# Antibody Fv designs against a Thermaceae YlxR domain-containing protein

Target, the YlxR domain-containing protein: MPVKHVPQRMCVACRARRPKRELLRIVLTEGGPVLDPSGRRPGRGAYVCPDNPECWAEKKLRRFAGAGAGVLSRALQTLLEPRDIGSTNPSDLTAQKAREG

Starting Fv, numbered sequentially along each chain: VH: EVQLLQSGAELVRPGALVKLSCKASGFTIRHVVIHWVKQRPEQGLEWFGWIIPTIDMTIYDPKFQGKASITADTSSNTAYLQLSSLTSEDTAVYYCAGITSKSRAMDYWGQGTSVTVSS VL: DVLMTQTPLSLPVSLGDQASISCRSSQSLLDPNGNTYLEWYLQKPGQSPKLLIYKVSNRFSGVPDRFSGSGSGTDFTLKISRVEAEDLGVYYCFQSSHSPSTFGGGTKLEIK

The two are predicted to dock like this:
Amino acid sequence: MPVKHVPQRMCVACRARRPKRELLRIVLTEGGPVLDPSGRRPGRGAYVCPDNPECWAEKKLRRFAGAGAGVLSRALQTLLEPRDIGSTNPSDLTAQKAREG
Amino acid sequence: EVQLLQSGAELVRPGALVKLSCKASGFTIRHVVIHWVKQRPEQGLEWFGWIIPTIDMTIYDPKFQGKASITADTSSNTAYLQLSSLTSEDTAVYYCAGITSKSRAMDYWGQGTSVTVSS
Amino acid sequence: DVLMTQTPLSLPVSLGDQASISCRSSQSLLDPNGNTYLEWYLQKPGQSPKLLIYKVSNRFSGVPDRFSGSGSGTDFTLKISRVEAEDLGVYYCFQSSHSPSTFGGGTKLEIK
């Protein structure tokens, strides 16, 4: 409200509108989507919530990335998903599968 | 044995600057969101902002932008809150809190650091 | 900013009573995907807050099943089916559907 010049963007996964600086930039290249945390890659940018794991699911990314959704989903999870924490836990059995991925 | 361990109590004068630390053990802060929360004496909780260290992204409540600076150092596994131009309104306990699960909620909290601004 | 209004401010109870705490937001917390990022925290005397409920109704790991959350849109409730001494303290609702994230003012659960 007090800031009239804050650019807004829509997350490609959850469609929430947020200030651009609160979102992680993605650039679509001929080789597929590439994460751009610095914001410096040339090209048209798309945006995703970096603070919401639901936004990194392949299903949520399919409309945006098509065949590239799986690659994008894995890139986001590799960069952002908590993995060192016993508290995410419950899943010593499922944790073995996550380590292979 | 997972915990966020905050630095000790601070007694400072008005106009001073203080830097509070929040060190993680049992996990790396690289893959977590770290929040900072203020609680004035006998009052409720007030959200300041968060940082995602792996992408060096920091968000502030606009009311505290300029007062607060949130940073992190992944090599020391420590997040920081710096407060400047201190006044009596900054006397409070300051908590760091982490989002370490897919719940997207603050599931680990530090013990808090008391800051007293006294003339 | 989204204002989070909690009622009552103080809730005196006897042990074993049912308790109900209300949280109302000034804007809907429903996002375009149908998610609602509303949480409940308990701060016991002399302690840091701890997470009880996330996304309206999901109990966090280790939280007893006597705690339940419900609600939608702007109107949310935390219920405790049988209050125990360890449940005493101040309860806060918190929203992260809108930036900036905001806490409710708190509800103190205390012995009659």

All structures and outcomes here come from computational prediction, and none has been tested experimentally.

## Design 1: heavy Thr100Arg and Lys102Pro

The starting Fv is the first reference. Its heavy CDR3 receives arginine in place of Thr100, which rests against target Ile85, and proline in place of Lys102, which touches target Pro53 and forms a salt bridge with Glu81.

The design scores below the reference. Arg100 pairs with target Asp84, but Pro102 only grazes Pro53 and the pose shifts. The new salt bridge apparently fails to repay the lost contacts.

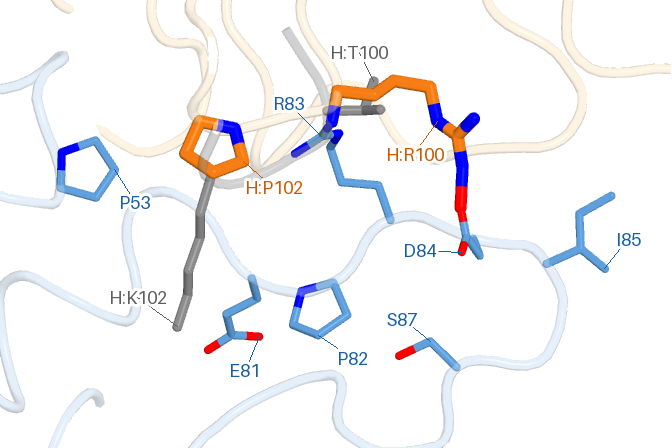
Heavy Thr100Arg and Lys102Pro near target Pro53, Glu81, Asp84 and Ile85, with old side chains gray, new ones orange and target residues blue. The close-ups each come from a single predicted structure, whose polar contacts are dashed; the text counts only contacts that most of the models share.

## Design 2: heavy His31Ser

Heavy CDR1 gets serine in place of His31, which hydrogen-bonds to the backbone of target Leu79 and lies against Glu81.

Predicted affinity is much lower, and no reliable pose emerges. Serine can also hydrogen-bond, but is probably too short to reach that backbone.

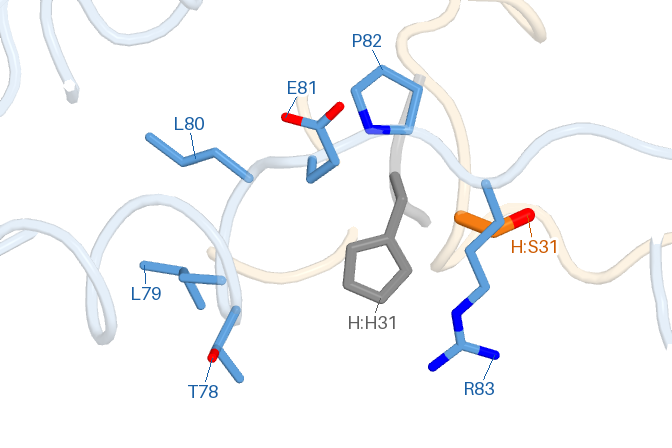
Heavy His31Ser beside target Leu79, Leu80 and Glu81.

## Design 3: heavy Ile52Thr and light Tyr37Pro

This design has threonine in place of heavy Ile52, which packs against target Pro50 and Asp51, and proline in place of light Tyr37, a hydrogen-bond partner of target Asn52.

The pair is predicted to be strongly deleterious, leaving the binding mode uncertain. Reduced nonpolar packing, the missing tyrosine or backbone strain from proline could each be responsible.

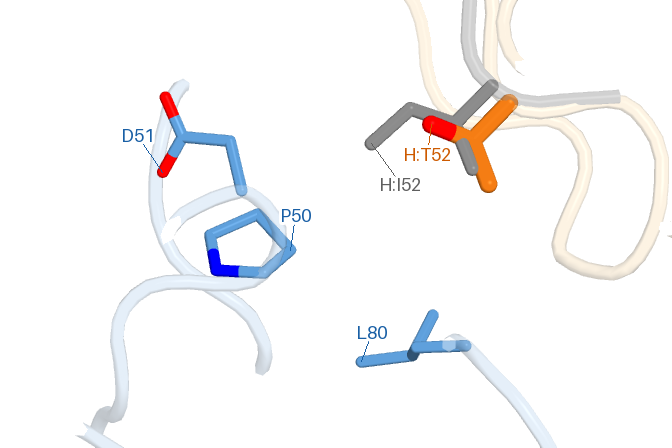
Heavy Ile52Thr with target Pro50, Asp51 and Leu80.

## Design 4: heavy Ile52Asp

The same CDR2 contact with target Pro50 and Asp51 now changes alone, with aspartate in place of heavy Ile52.

It scores far below the reference and cannot be placed confidently. A carboxylate likely covers the proline ring poorly and repels Asp51.

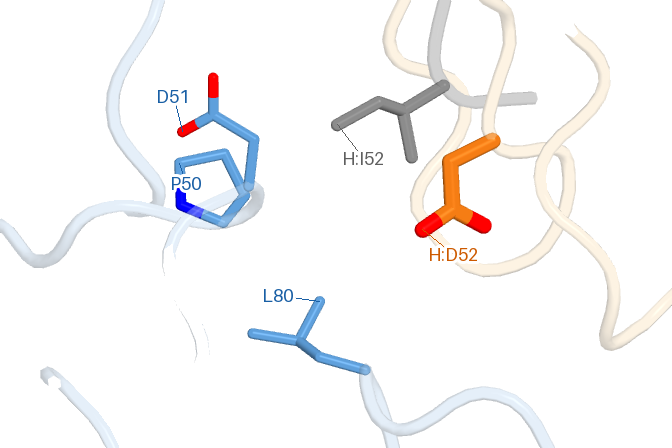
Heavy Ile52Asp with target Pro50, Asp51 and Leu80.

## Design 5: heavy Arg104Met

Heavy Arg104 forms a salt bridge with target Asp51 and touches Asn52. The mutation puts methionine in place of this CDR3 arginine.

Predicted affinity falls sharply, with no dependable complex. Methionine keeps much of the length, suggesting that arginine's charged, hydrogen-bonding tip is what matters.

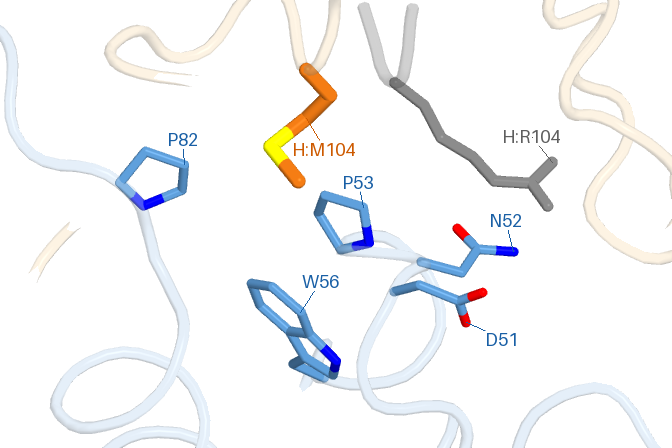
Heavy Arg104Met near target Asp51, Asn52 and Pro53.

## Design 6: heavy Ile55Val and light Tyr37Phe

Valine goes in place of heavy Ile55, which sits among target Pro37, Pro50, Leu79 and Leu80. Phenylalanine in place of light Tyr37 removes the hydroxyl that bonds to target Asn52.

Although both mutations are conservative, the design scores well below the reference and its pose is unresolved. Valine may underfill the hydrophobic patch, but its effect cannot be separated from the hydroxyl's loss.

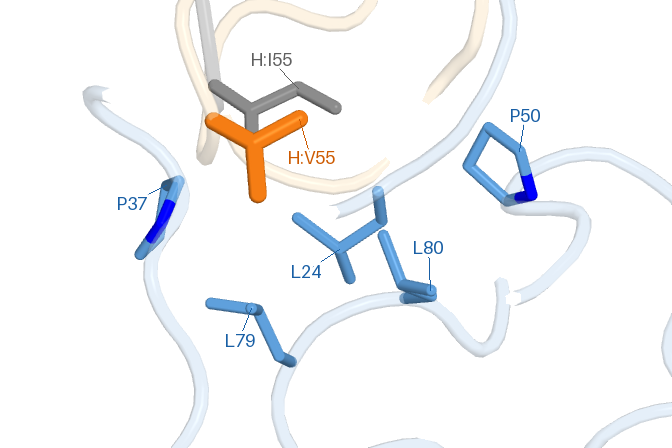
Heavy Ile55Val among target Pro37, Pro50, Leu79 and Leu80.

## Design 7: heavy Ile29Leu

Here leucine stands in place of heavy Ile29, a CDR1 residue with no consistent target contact.

The mutation is predicted to be highly deleterious, and no trustworthy pose results. Contacts do not explain this; perhaps isoleucine's shape supports the loop carrying His31.

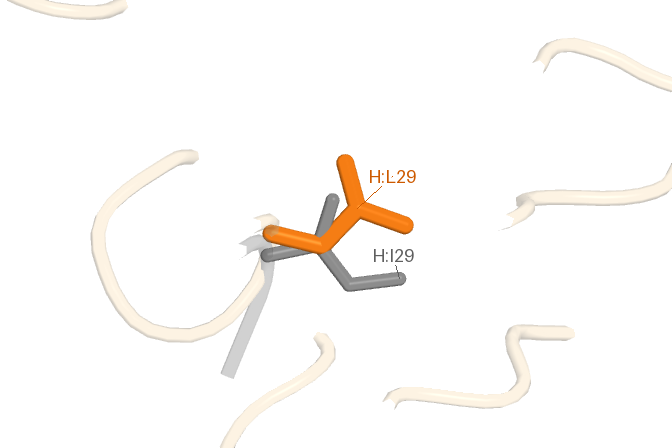
Heavy Ile29Leu, with no target residue close enough to draw.

## Design 8: heavy Arg104Asn and light Asn33Phe

The mutations are asparagine in place of heavy Arg104, the partner of target Asp51 and Asn52, and phenylalanine in place of light Asn33, which touches target Cys14 from CDR1.

Predicted affinity is far lower, and the docking is uncertain. Losing the arginine could suffice, as in design 5, so the phenylalanine cannot be judged.

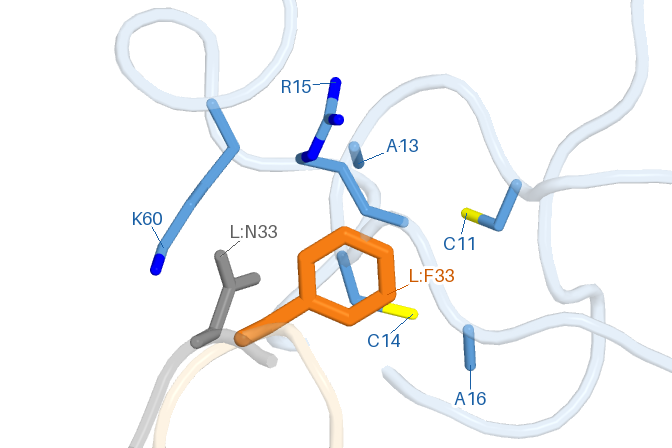
Light Asn33Phe, overlaid on the reference pose, near target Ala13, Cys14 and Arg15.

## Design 9: heavy Met57Asn and Lys102Pro

The heavy chain takes asparagine in place of Met57, which lies against target Glu22 and Pro50. It also takes proline in place of Lys102, the contact to target Pro53 and Glu81.

This combination scores far below the reference, without a credible pose. Design 1 retained a pose with Pro102, so losing methionine's long nonpolar side chain may add to the damage.

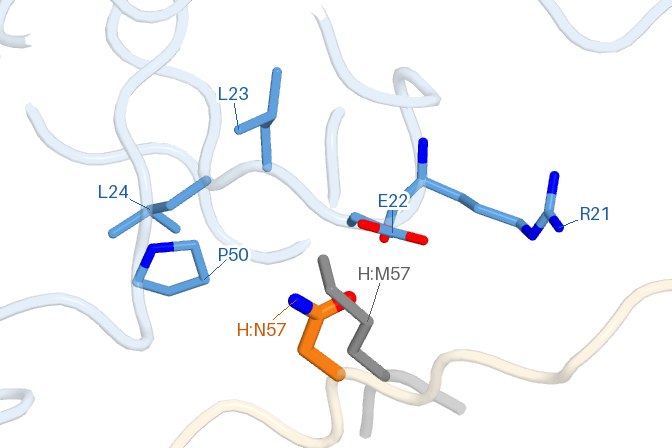
Heavy Met57Asn beside target Glu22, Leu23, Leu24 and Pro50.

## Design 10: heavy Thr28Ile and light Ser61Trp

Isoleucine appears in place of heavy Thr28, which contacts target Asp84, and tryptophan in place of light Ser61, which just brushes target Asn89.

Together they are predicted to be deleterious. Ile28 only skims Asp84, and Trp61 hardly reaches target Arg99. The pose moves, costing heavy His31 its bond to Leu79 and heavy Ile55 its contact with Pro50. The added bulk seems to disturb the fit while contributing little.

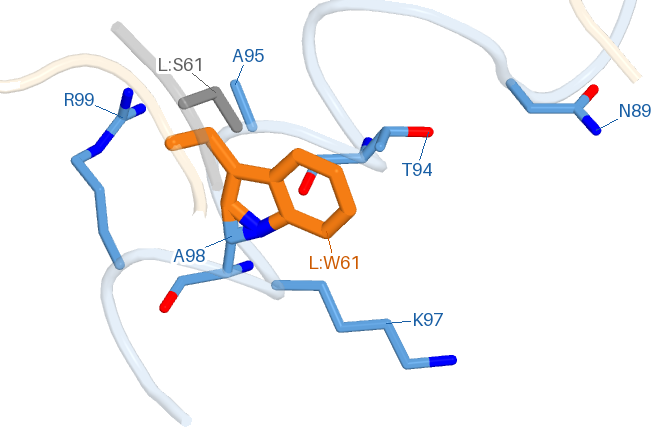
Light Ser61Trp near target Asn89, Ala95 and Arg99.

## Design 11: heavy Thr54Val and Ile99Lys

Heavy CDR2 gets valine in place of Thr54, which hydrogen-bonds to the backbone of target Leu79. Heavy CDR3 gets lysine in place of Ile99, which has no stable target contact.

Predicted affinity is higher, and this design becomes the reference. Val54 lightly touches target Leu79 and Leu80, while Lys99 grazes Asp51 and Pro82. In the shifted pose, light Lys55 packs against target Glu54, and heavy Arg104 loses its salt bridge to Asp51. Valine may suit the leucines and lysine the acidic neighborhood, but these faint contacts do not clearly explain the gain.

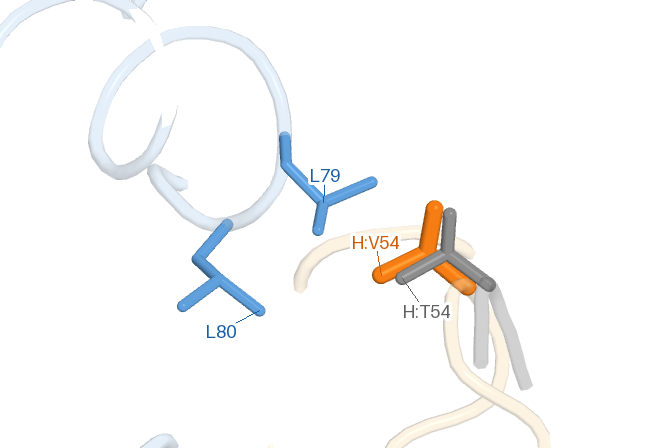
Heavy Thr54Val beside target Leu79 and Leu80.

## Design 12: heavy Gly26Pro

Heavy CDR1 receives proline in place of Gly26, which makes only glancing contact with target Asp84 and Ile85.

The design scores above the reference and replaces it. The backbone of Pro26 hydrogen-bonds to that of Ile85, and heavy Thr28 and Asn77 also close in on Ile85. Heavy Met57 gains target Leu23. Proline probably stiffens the loop in a useful shape.

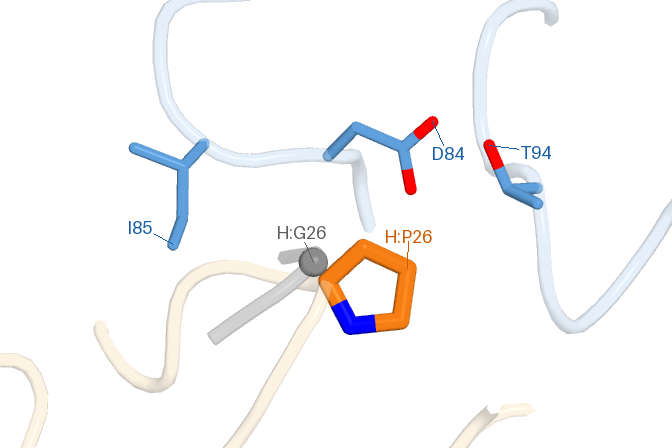
Heavy Gly26Pro with target Asp84, Ile85 and Thr94.

## Design 13: heavy Ile59Val and Lys99Gln

This design puts valine in place of heavy Ile59, which contacts target Arg21 and Glu22. Glutamine goes in place of heavy Lys99, which loosely borders target Asp51, Pro53 and Pro82.

The pair is predicted to be beneficial and is carried forward in the new reference. Val59 keeps only Glu22, while Gln99 hydrogen-bonds to the backbone of Asp51. As the pose adjusts, heavy Phe27 settles against target Ile85, and heavy Pro26 and Thr28 lose their backbone bonds to the target. Glutamine's bond is a plausible source of the gain, though neither mutation is tested alone.

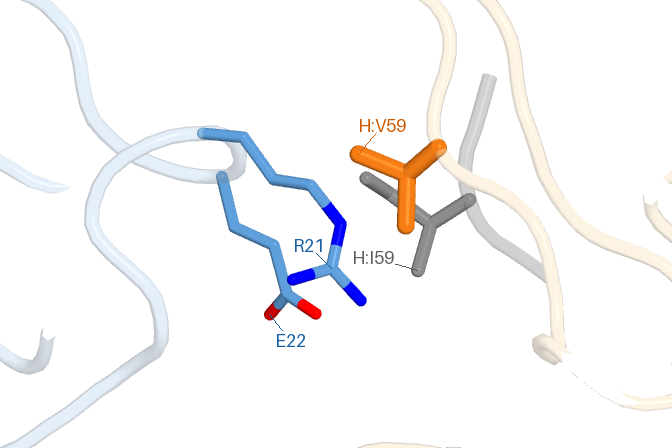
Heavy Ile59Val next to target Arg21 and Glu22.

## Design 14: light Tyr37Trp

Light CDR1 takes tryptophan in place of Tyr37, which both packs against and hydrogen-bonds to target Asn52.

The mutation is predicted to be roughly neutral, so tyrosine stays. Trp37 lacks the hydrogen bond but covers target Asn52 and Glu54. With the pose shifted, light Pro32 gains target Ala16 and light Lys55 loses its packing on Glu54. The larger ring may compensate for the missing bond.

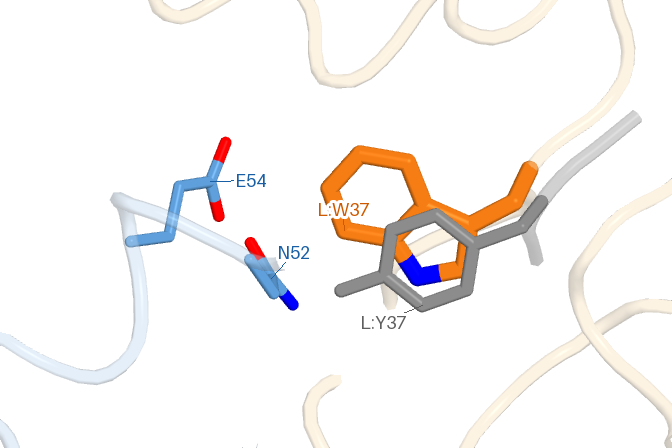
Light Tyr37Trp with target Asn52 and Glu54.

## Design 15: heavy Ile52Val and Arg104Phe

Valine is used in place of heavy Ile52, which covers target Pro50 and Asp51, and phenylalanine in place of heavy Arg104. In this reference, the arginine again forms a salt bridge with Asp51 and touches Asn52, while lying near the like-charged target Arg18.

Predicted affinity is much lower, with no convincing pose. Any relief of repulsion from Arg18 seems outweighed by losing arginine's pairing, trimming Ile52, or both.

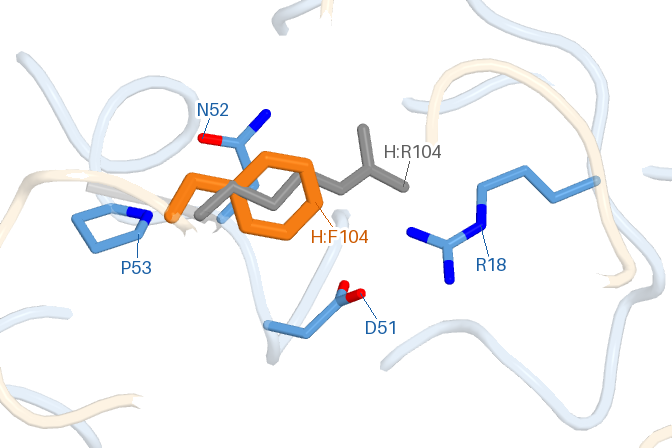
Heavy Arg104Phe near target Arg18, Asp51, Asn52 and Pro53.

## The resulting Fv

Design 13 is the best overall, scoring far above the start with a confidently modelled interface. It carries heavy Pro26, Val54, Val59 and Gln99, and an unchanged light chain.

Its sequence: VH: EVQLLQSGAELVRPGALVKLSCKASPFTIRHVVIHWVKQRPEQGLEWFGWIIPVIDMTVYDPKFQGKASITADTSSNTAYLQLSSLTSEDTAVYYCAGQTSKSRAMDYWGQGTSVTVSS VL: DVLMTQTPLSLPVSLGDQASISCRSSQSLLDPNGNTYLEWYLQKPGQSPKLLIYKVSNRFSGVPDRFSGSGSGTDFTLKISRVEAEDLGVYYCFQSSHSPSTFGGGTKLEIK

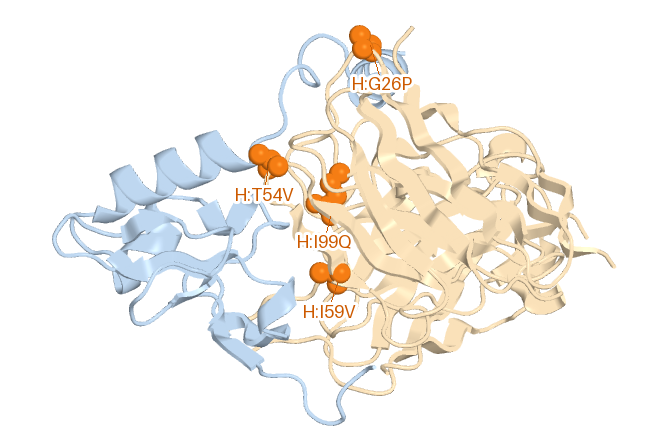
The final complex, with the target pale blue, the binder pale orange and side chains that differ from the start as orange spheres.

## What this target wants from a binder

The predictions favor nonpolar packing beside a cluster of polar contacts. Heavy Ile52, Ile55 and Met57 cover target Pro50, with Ile55 also reaching Pro37, Leu79 and Leu80. Next door, target Asp51 takes a salt bridge from heavy Arg104 and a backbone hydrogen bond from heavy Gln99. Target Asn52 accepts a large aromatic at light 37, either tyrosine or tryptophan.

Around this center, the favored design bonds heavy His31 to the backbone of target Leu79, and light Ser99 to target Glu22. Its lysines at heavy 102 and light 55 pair with target Glu81 and Glu54, respectively. Heavy Phe27 and Thr100 pack against target Ile85, near where proline at heavy 26 is predicted to help.

The single mutations argue against an acid at heavy 52, an uncharged residue at heavy 104, a short side chain at heavy 31 and even leucine at heavy 29. Evidence from paired mutations is less certain, but discourages shrinking heavy Ile55 or Met57, proline at heavy 102 and extra hydrophobic bulk at the rim.